A glutamate on a helix, surrounded by small and hydrophobic side chains, marks this site on a Dabb family protein from Oceanispirochaeta. The binder was a nanobody. All structures and binding outcomes here were computed, and none was measured in an assay.

Target sequence: MIKHVVMWTLKDKTKAEELKKAIDSMKGKISSLTDIECGINYNENADCDLVLISMHKTRQDLDAYQVDPIHKEVGVLIGGSVSSRHAVDFEY

Starting nanobody: QVQLVESGGGLVRTGGSLRLSCAASGSFIYPILHKWYRQAPGLQREWIATIRMNGLIIYASSVEGRFTGSRENEETVYLYLNNLEPEDTAVYYCEVLGLADRKYYWGQGTQVTVSS

Folding the sequences together gives this model.
Amino acid sequence: MIKHVVMWTLKDKTKAEELKKAIDSMKGKISSLTDIECGINYNENADCDLVLISMHKTRQDLDAYQVDPIHKEVGVLIGGSVSSRHAVDFEY
Amino acid sequence: QVQLVESGGGLVRTGGSLRLSCAASGSFIYPILHKWYRQAPGLQREWIATIRMNGLIIYASSVEGRFTGSRENEETVYLYLNNLEPEDTAVYYCEVLGLADRKYYWGQGTQVTVSS
Repeated sequence: MIKHVVMWTLKDKTKAEELKKAIDSMKGKISSLTDIECGINYNENADCDLVLISMHKTRQDLDAYQVDPIHKEVGVLIGGSVSSRHAVDFEY
Repeated sequence: QVQLVESGGGLVRTGGSLRLSCAASGSFIYPILHKWYRQAPGLQREWIATIRMNGLIIYASSVEGRFTGSRENEETVYLYLNNLEPEDTAVYYCEVLGLADRKYYWGQGTQVTVSS
């Protein structure tokens, strides 16, 4: 099992709700995506504004998820809105 | 050249309903996403809804359950405004995002005024 964790800072924090809803809307829509959750930071002292946590059965499923057309559409929305990105992929 | 034309605004009493439309025209691209925003005088522009290419629609929490989006075709979308209240008074804007070229386009807006 794979977890894919991505944290972003937003250029405009008022975009957080739209981005969270766009990310959450992928749940159950991509066969290579086992589960997904998006969180909006509540702590004013934290480094990042938004987090994505996705789960995949295999490393190959993570690769397939990242090129899926549904993910690509959400990726365009995210990419226009973020100023930094940090990611960790791990087996569990 | 692209054009976005919003229409359907007007004056309506509290509790009333309106249907807004946004029609994209001109030459361009493959999938486009339509978004709805609104801006009341003296306030920041507020995101209302995003109509995804696959027909999925996401809504701001402030309007979920009262407003409903729909897609007629690749160029034209609607926003149904139900149970309107004076706080919904604003200019409603359509934005289009081209997914391939990442360009953003805006309409001139349509005024919605809700009276008591």

Numbering runs sequentially along each chain, not by an antibody scheme. That glutamate, the target's E73, shared a helical stretch with I70, V74, V76 and L77; another carried K15, E17, E18, K21, A22 and S25. Every substitution was in the nanobody, and each step was built on and compared with the best design so far, the reference.

## Step 1: K35R/I58F

K35 in CDR1 formed a salt bridge with the target's E18, and I58 in CDR2 lay against K21 and A22. The pair was predicted to weaken binding sharply. No reliable pose emerged; either larger side chain may have crowded the helix.

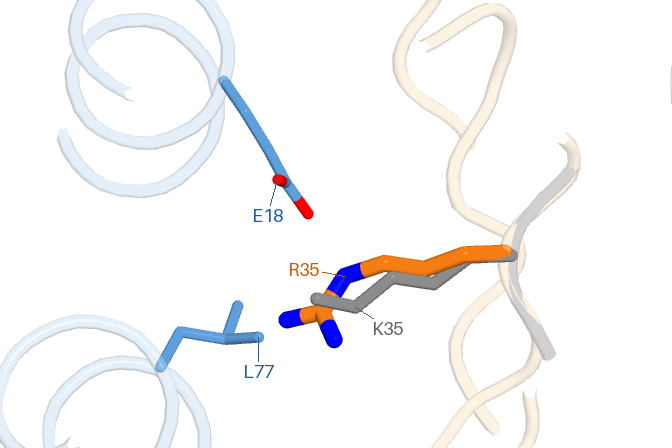
K35R overlaid on the reference pose near E18 and L77, with old side chain gray, new orange and target residues blue. Here and below, any dashes link polar atoms that lie close in one sampled model; some don't hold up in repeat predictions, and the text doesn't count them.

## Step 2: K35H/L56S

K35 was again replaced at E18, along with L56, which rested on the target's S25. By the model, this variant was far less likely to bind. It could not be placed with confidence. Histidine is shorter than lysine and mostly neutral, so the salt bridge may have been lost, though L56S could also have contributed.

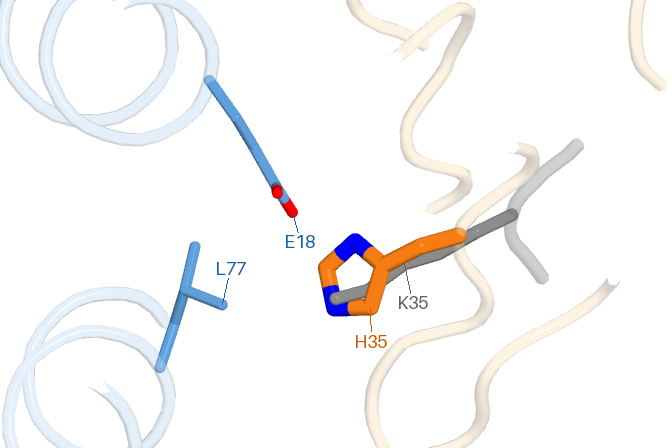
K35H beside the target's E18 and L77.

## Step 3: L33Y/R52I

L33 touched the target's E73 and L77, while R52 made a salt bridge with E73 and a hydrogen bond to S25. Predicted binding was essentially unchanged. Y33 kept L77, I52 touched E73, and the nanobody's N54 gained a backbone hydrogen bond to E73. The salt bridge therefore seemed replaceable.

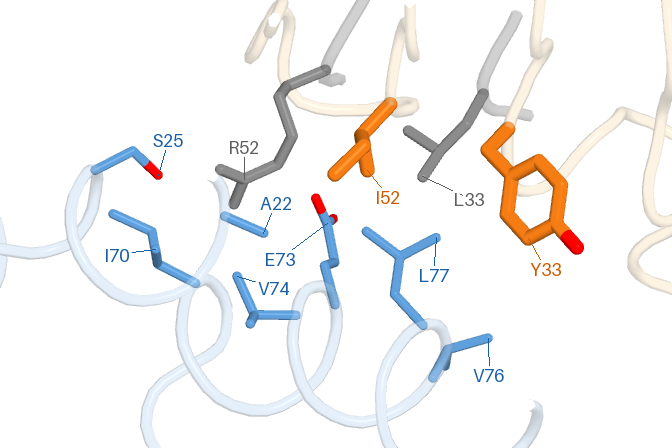
L33Y/R52I among the target's S25, E73 and L77.

## Step 4: L33A/R52F

The same residues changed: L33, against E73 and L77, and R52, bonded to E73 and S25. The modelled interaction got much stronger, making this the reference. A33 had no lasting contact, but F52 spanned A22, E73, V74 and L77, and N54 gained hydrogen bonds to E73. The ring probably filled a hydrophobic patch between the helices, perhaps using room left by alanine.

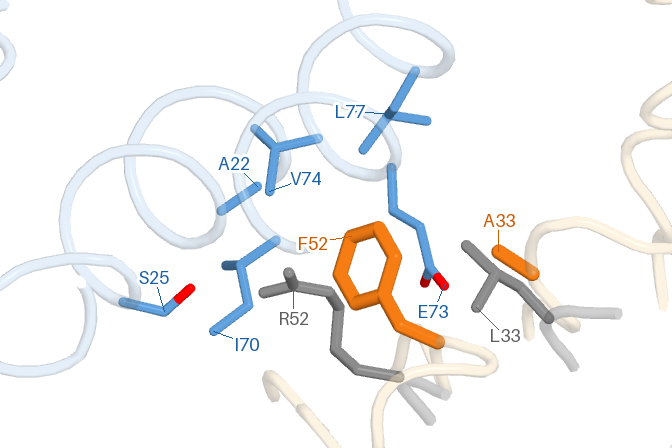
L33A/R52F with the target's A22, E73, V74 and L77.

## Step 5: M53F/I58D

M53 hydrogen-bonded through its backbone to the target's E73, and I58 covered E18, K21 and A22. These substitutions were predicted to impair binding severely. No dependable pose was found. Aspartate near E18 could be repelled, and the ring at 53 might not fit.

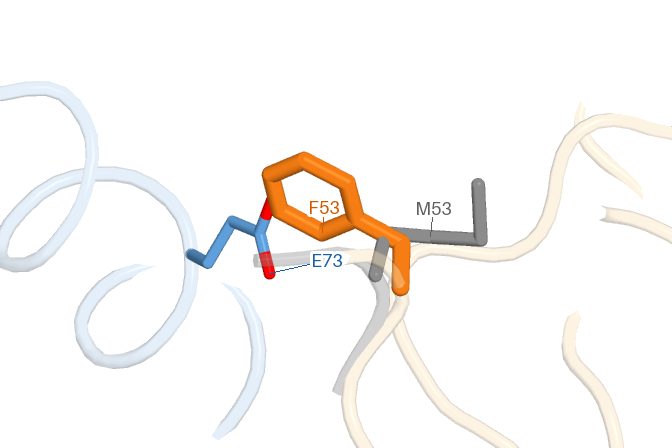
M53F overlaid on the reference pose beside E73.

## Step 6: M53W/Y59R

M53 and Y59 both made backbone hydrogen bonds, to the target's E73 and K21 respectively. The model rated the variant much less likely to bind. Its placement was uncertain, and although a second ring at 53 raised suspicion about bulk there, neither was tested alone.

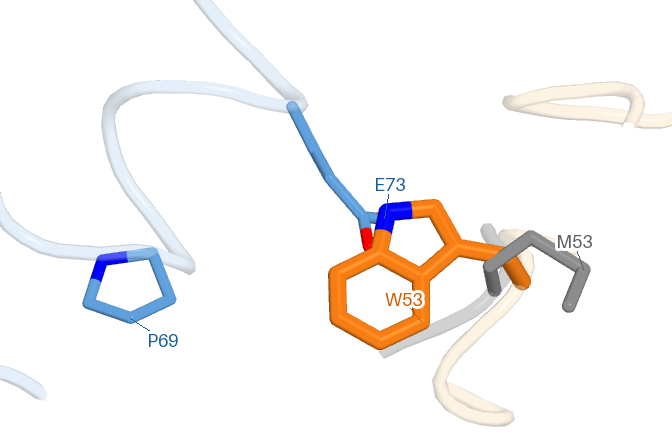
M53W overlaid on the reference pose near P69 and E73.

## Step 7: I58D/L97P

I58 sat over the target's E18, K21 and A22, while L97 in CDR3 only grazed V76. Predicted binding weakened greatly, and no credible pose remained. The recurrence of I58D suggested that negative charge was unwelcome there, although proline could have distorted CDR3.

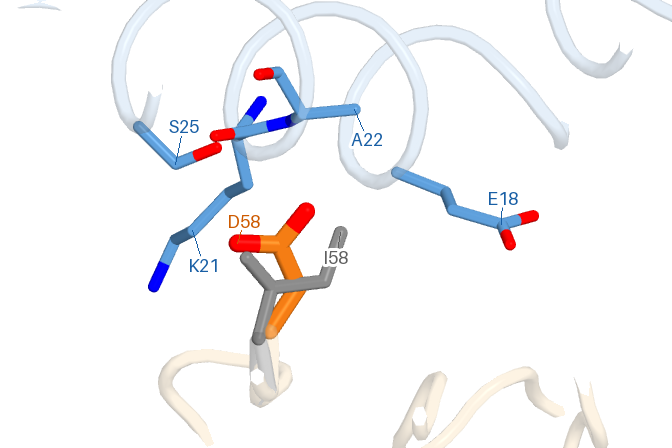
I58D overlaid on the reference pose near E18, K21 and A22.

## Step 8: F52V/N54I

F52 reached the target's A22, E73, V74 and L77, and N54 hydrogen-bonded to E73. The modelled interaction got weaker. V52 retained only E73, while I54 exchanged hydrogen bonds for contact with P69, I70 and E73. Valine was probably too small to cover the patch, and the lost bonds may have added to the cost.

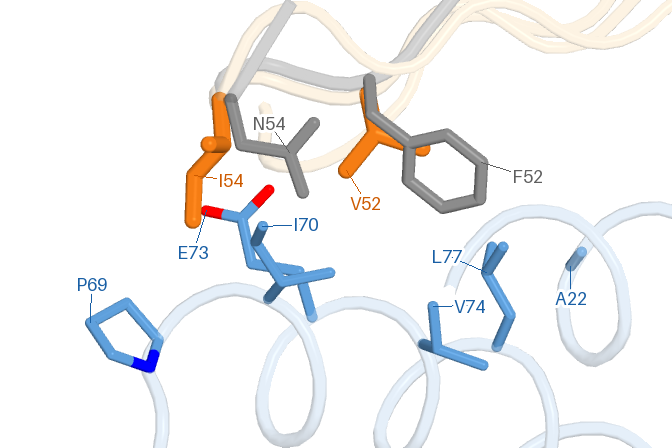
F52V/N54I near the target's P69, I70, E73 and L77.

## Step 9: I32N/M53A

I32 leaned on the target's V76, and M53 made its backbone bond to E73. The pair was predicted to improve binding and became the reference. N32 still touched V76, while A53 merely brushed E73. These contacts did not explain the gain.

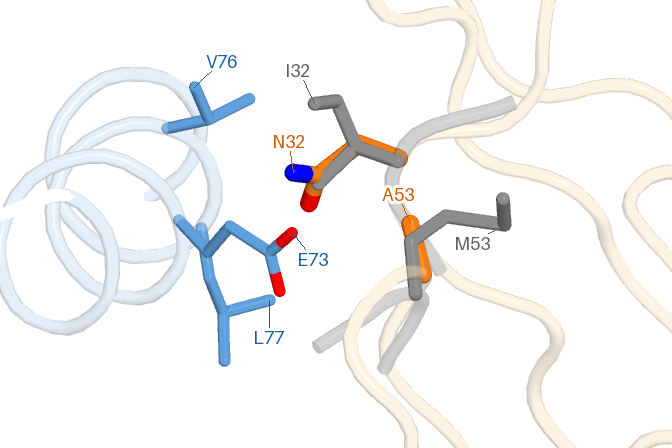
I32N/M53A beside the target's E73, V76 and L77.

## Step 10: N54S/L56I

N54 hydrogen-bonded to the target's E73, and L56 touched S25 and K29. By the model, the variant was more likely to bind, so both substitutions were carried forward. S54 preserved the hydrogen bonds with a smaller side chain, and I56 traded S25 for I70 while keeping K29. That new hydrophobic partner may have helped.

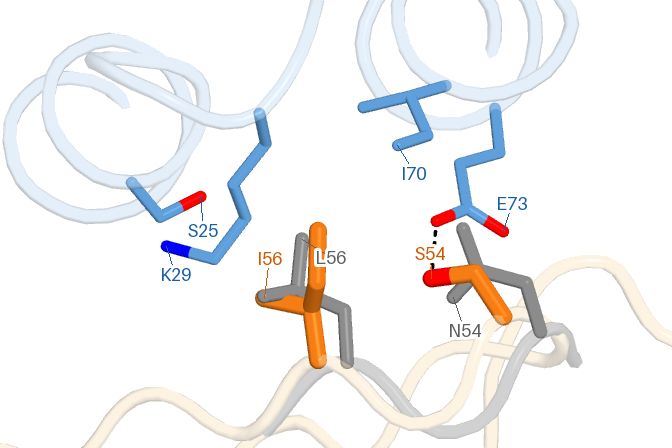
N54S/L56I with the target's S25, K29, I70 and E73.

## Step 11: I58T/Y104T

I58 contacted the target's E18, K21 and A22; Y104 in CDR3 had no regular partner. Predicted binding held level, and the reference stayed. T58 kept only K21, and T104 remained uninvolved. The nanobody's T50 lost its hydrogen bond to E18, but new contacts, W47 with K21 and K35 with L77, may have compensated.

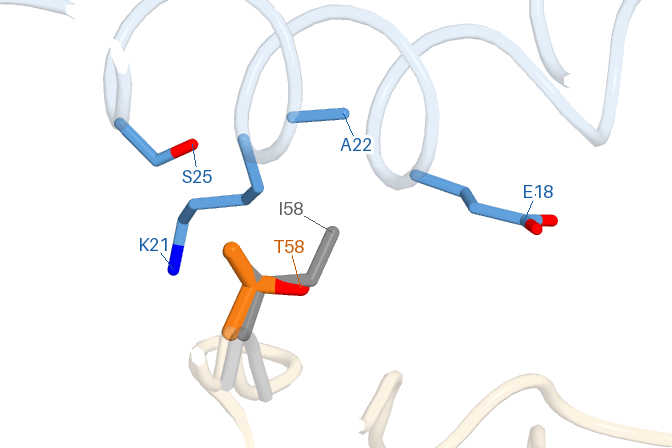
I58T near the target's E18, K21 and A22.

## Step 12: N32H/T50K

In this reference, N32 hydrogen-bonded to the backbone of the target's E73 and touched V76, while T50 hydrogen-bonded to E18. The modelled interaction became far weaker. H32 kept the same contacts, but K50 formed a salt bridge with E18 as K35 lost its own, and F52 lost L77. The added lysine probably disturbed both neighbours.

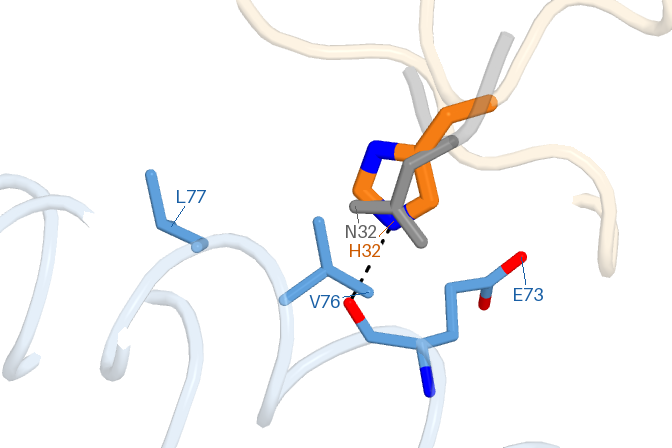
N32H beside the target's E73, V76 and L77.

## Step 13: F52G/L97K

F52 covered the patch around the target's V74, and L97 lightly touched V76. This combination was predicted to weaken binding drastically. G52 scarcely reached E73, K97 found no stable partner, and the nanobody's N32 and I56 lost V76 and K29 respectively. Removing the ring likely left a cavity, consistent with step 8.

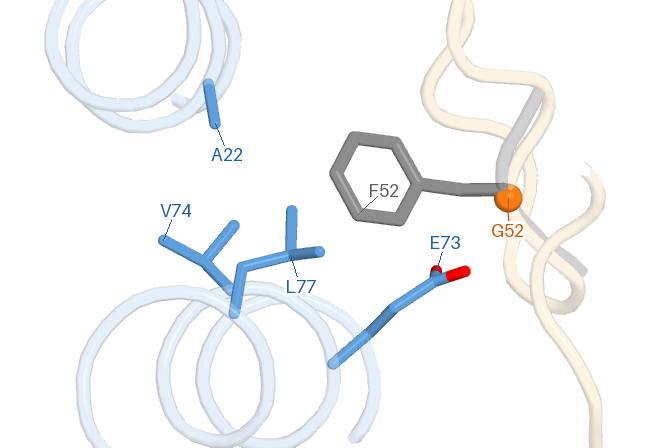
F52G facing the target's A22, E73, V74 and L77.

## Step 14: G98L/L99A

In CDR3, G98 had no consistent contact and L99 rested against the target's V76. The variant was about as likely to bind, by the model, and was not kept. L98 gained nothing and A99 only skimmed V76, suggesting that this part of the loop contributed little.

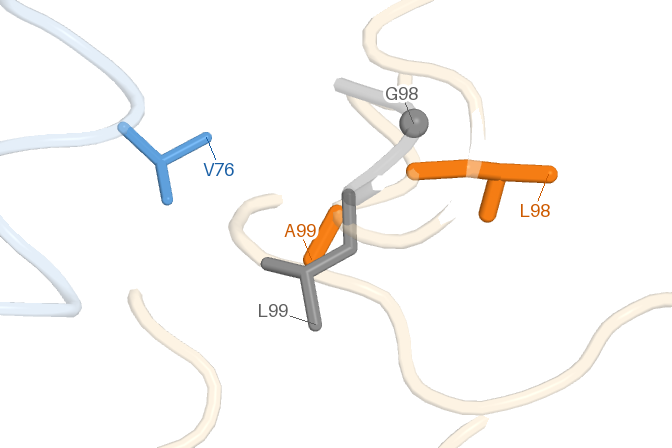
G98L/L99A near the target's V76.

## Step 15: I58T/L99A

I58 lay across the target's E18, K21 and A22, and L99 against V76. There was no clear change in predicted binding, so the reference stood. T58 again held only K21, and A99 lost contact. The nanobody's Y37 hydrogen-bonded to E18 in place of T50, perhaps offsetting the losses.

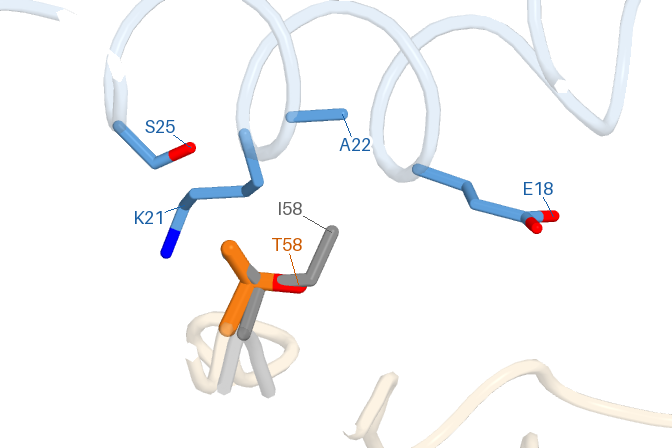
I58T with the target's E18, K21, A22 and S25.

## Step 16: A53G/S54L

A53 made slight contact with the target's E73, and S54 hydrogen-bonded to it. The modelled interaction stayed much the same, leaving the reference in place. G53 and L54 both made backbone bonds to E73, and L54 also touched P69 and I70. These contacts possibly replaced the serine hydroxyl's contribution.

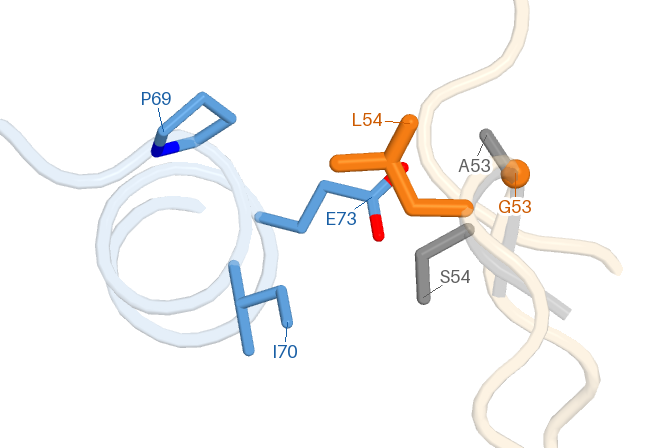
A53G/S54L beside the target's P69, I70 and E73.

## Step 17: Y59R/L97I

Y59 bonded through its backbone to the target's K21, and L97 sat at the fringe of V76. Binding was predicted neither to improve nor to suffer, and the pair was not adopted. R59 kept the bond, which needs no particular side chain, and I97 grazed V76 and L77. This tolerance pointed to M53W as the likelier problem in step 6.

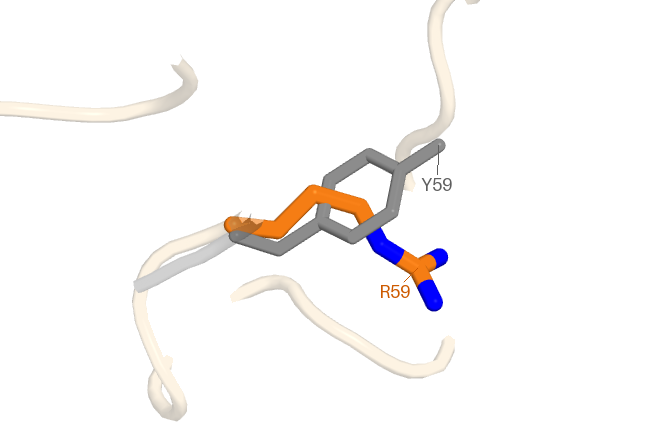
Y59R in close-up, with no target residue near enough to draw.

## What the target wants

The best design came from step 10 and carried I32N/L33A/R52F/M53A/N54S/L56I. It had a confidently modelled interface and was predicted to bind far more strongly than the starting nanobody.

Final nanobody: QVQLVESGGGLVRTGGSLRLSCAASGSFIYPNAHKWYRQAPGLQREWIATIFASGIIIYASSVEGRFTGSRENEETVYLYLNNLEPEDTAVYYCEVLGLADRKYYWGQGTQVTVSS

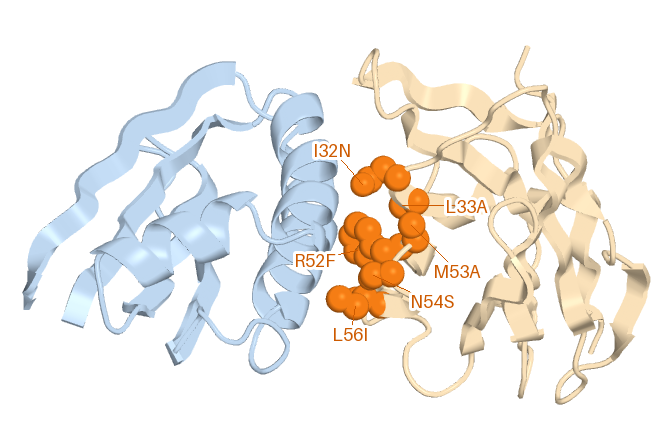
The final complex, with target pale blue, nanobody pale orange and substituted side chains as orange spheres.

The predictions favor a CDR2-led interface, with phenylalanine at 52 covering the target's A22, V74 and L77, alongside small residues at 33 and 53. Around the target's E73, they favor hydrogen bonds from the nanobody's N32 and position 54, without requiring a salt bridge. Isoleucine at 56 suited the target's I70.

On the other helix, they favor keeping the nanobody's K35 and T50 at E18, an uncharged isoleucine or threonine at 58, and framework residues W47, S61 and E64 against E17, E18 and K21. CDR3 appeared fairly tolerant.

Because substitutions came in pairs, the cautions are inferences: avoid replacing K35, shrinking F52, or placing lysine at 50, rings at 53, aspartate at 58, or proline or lysine at 97.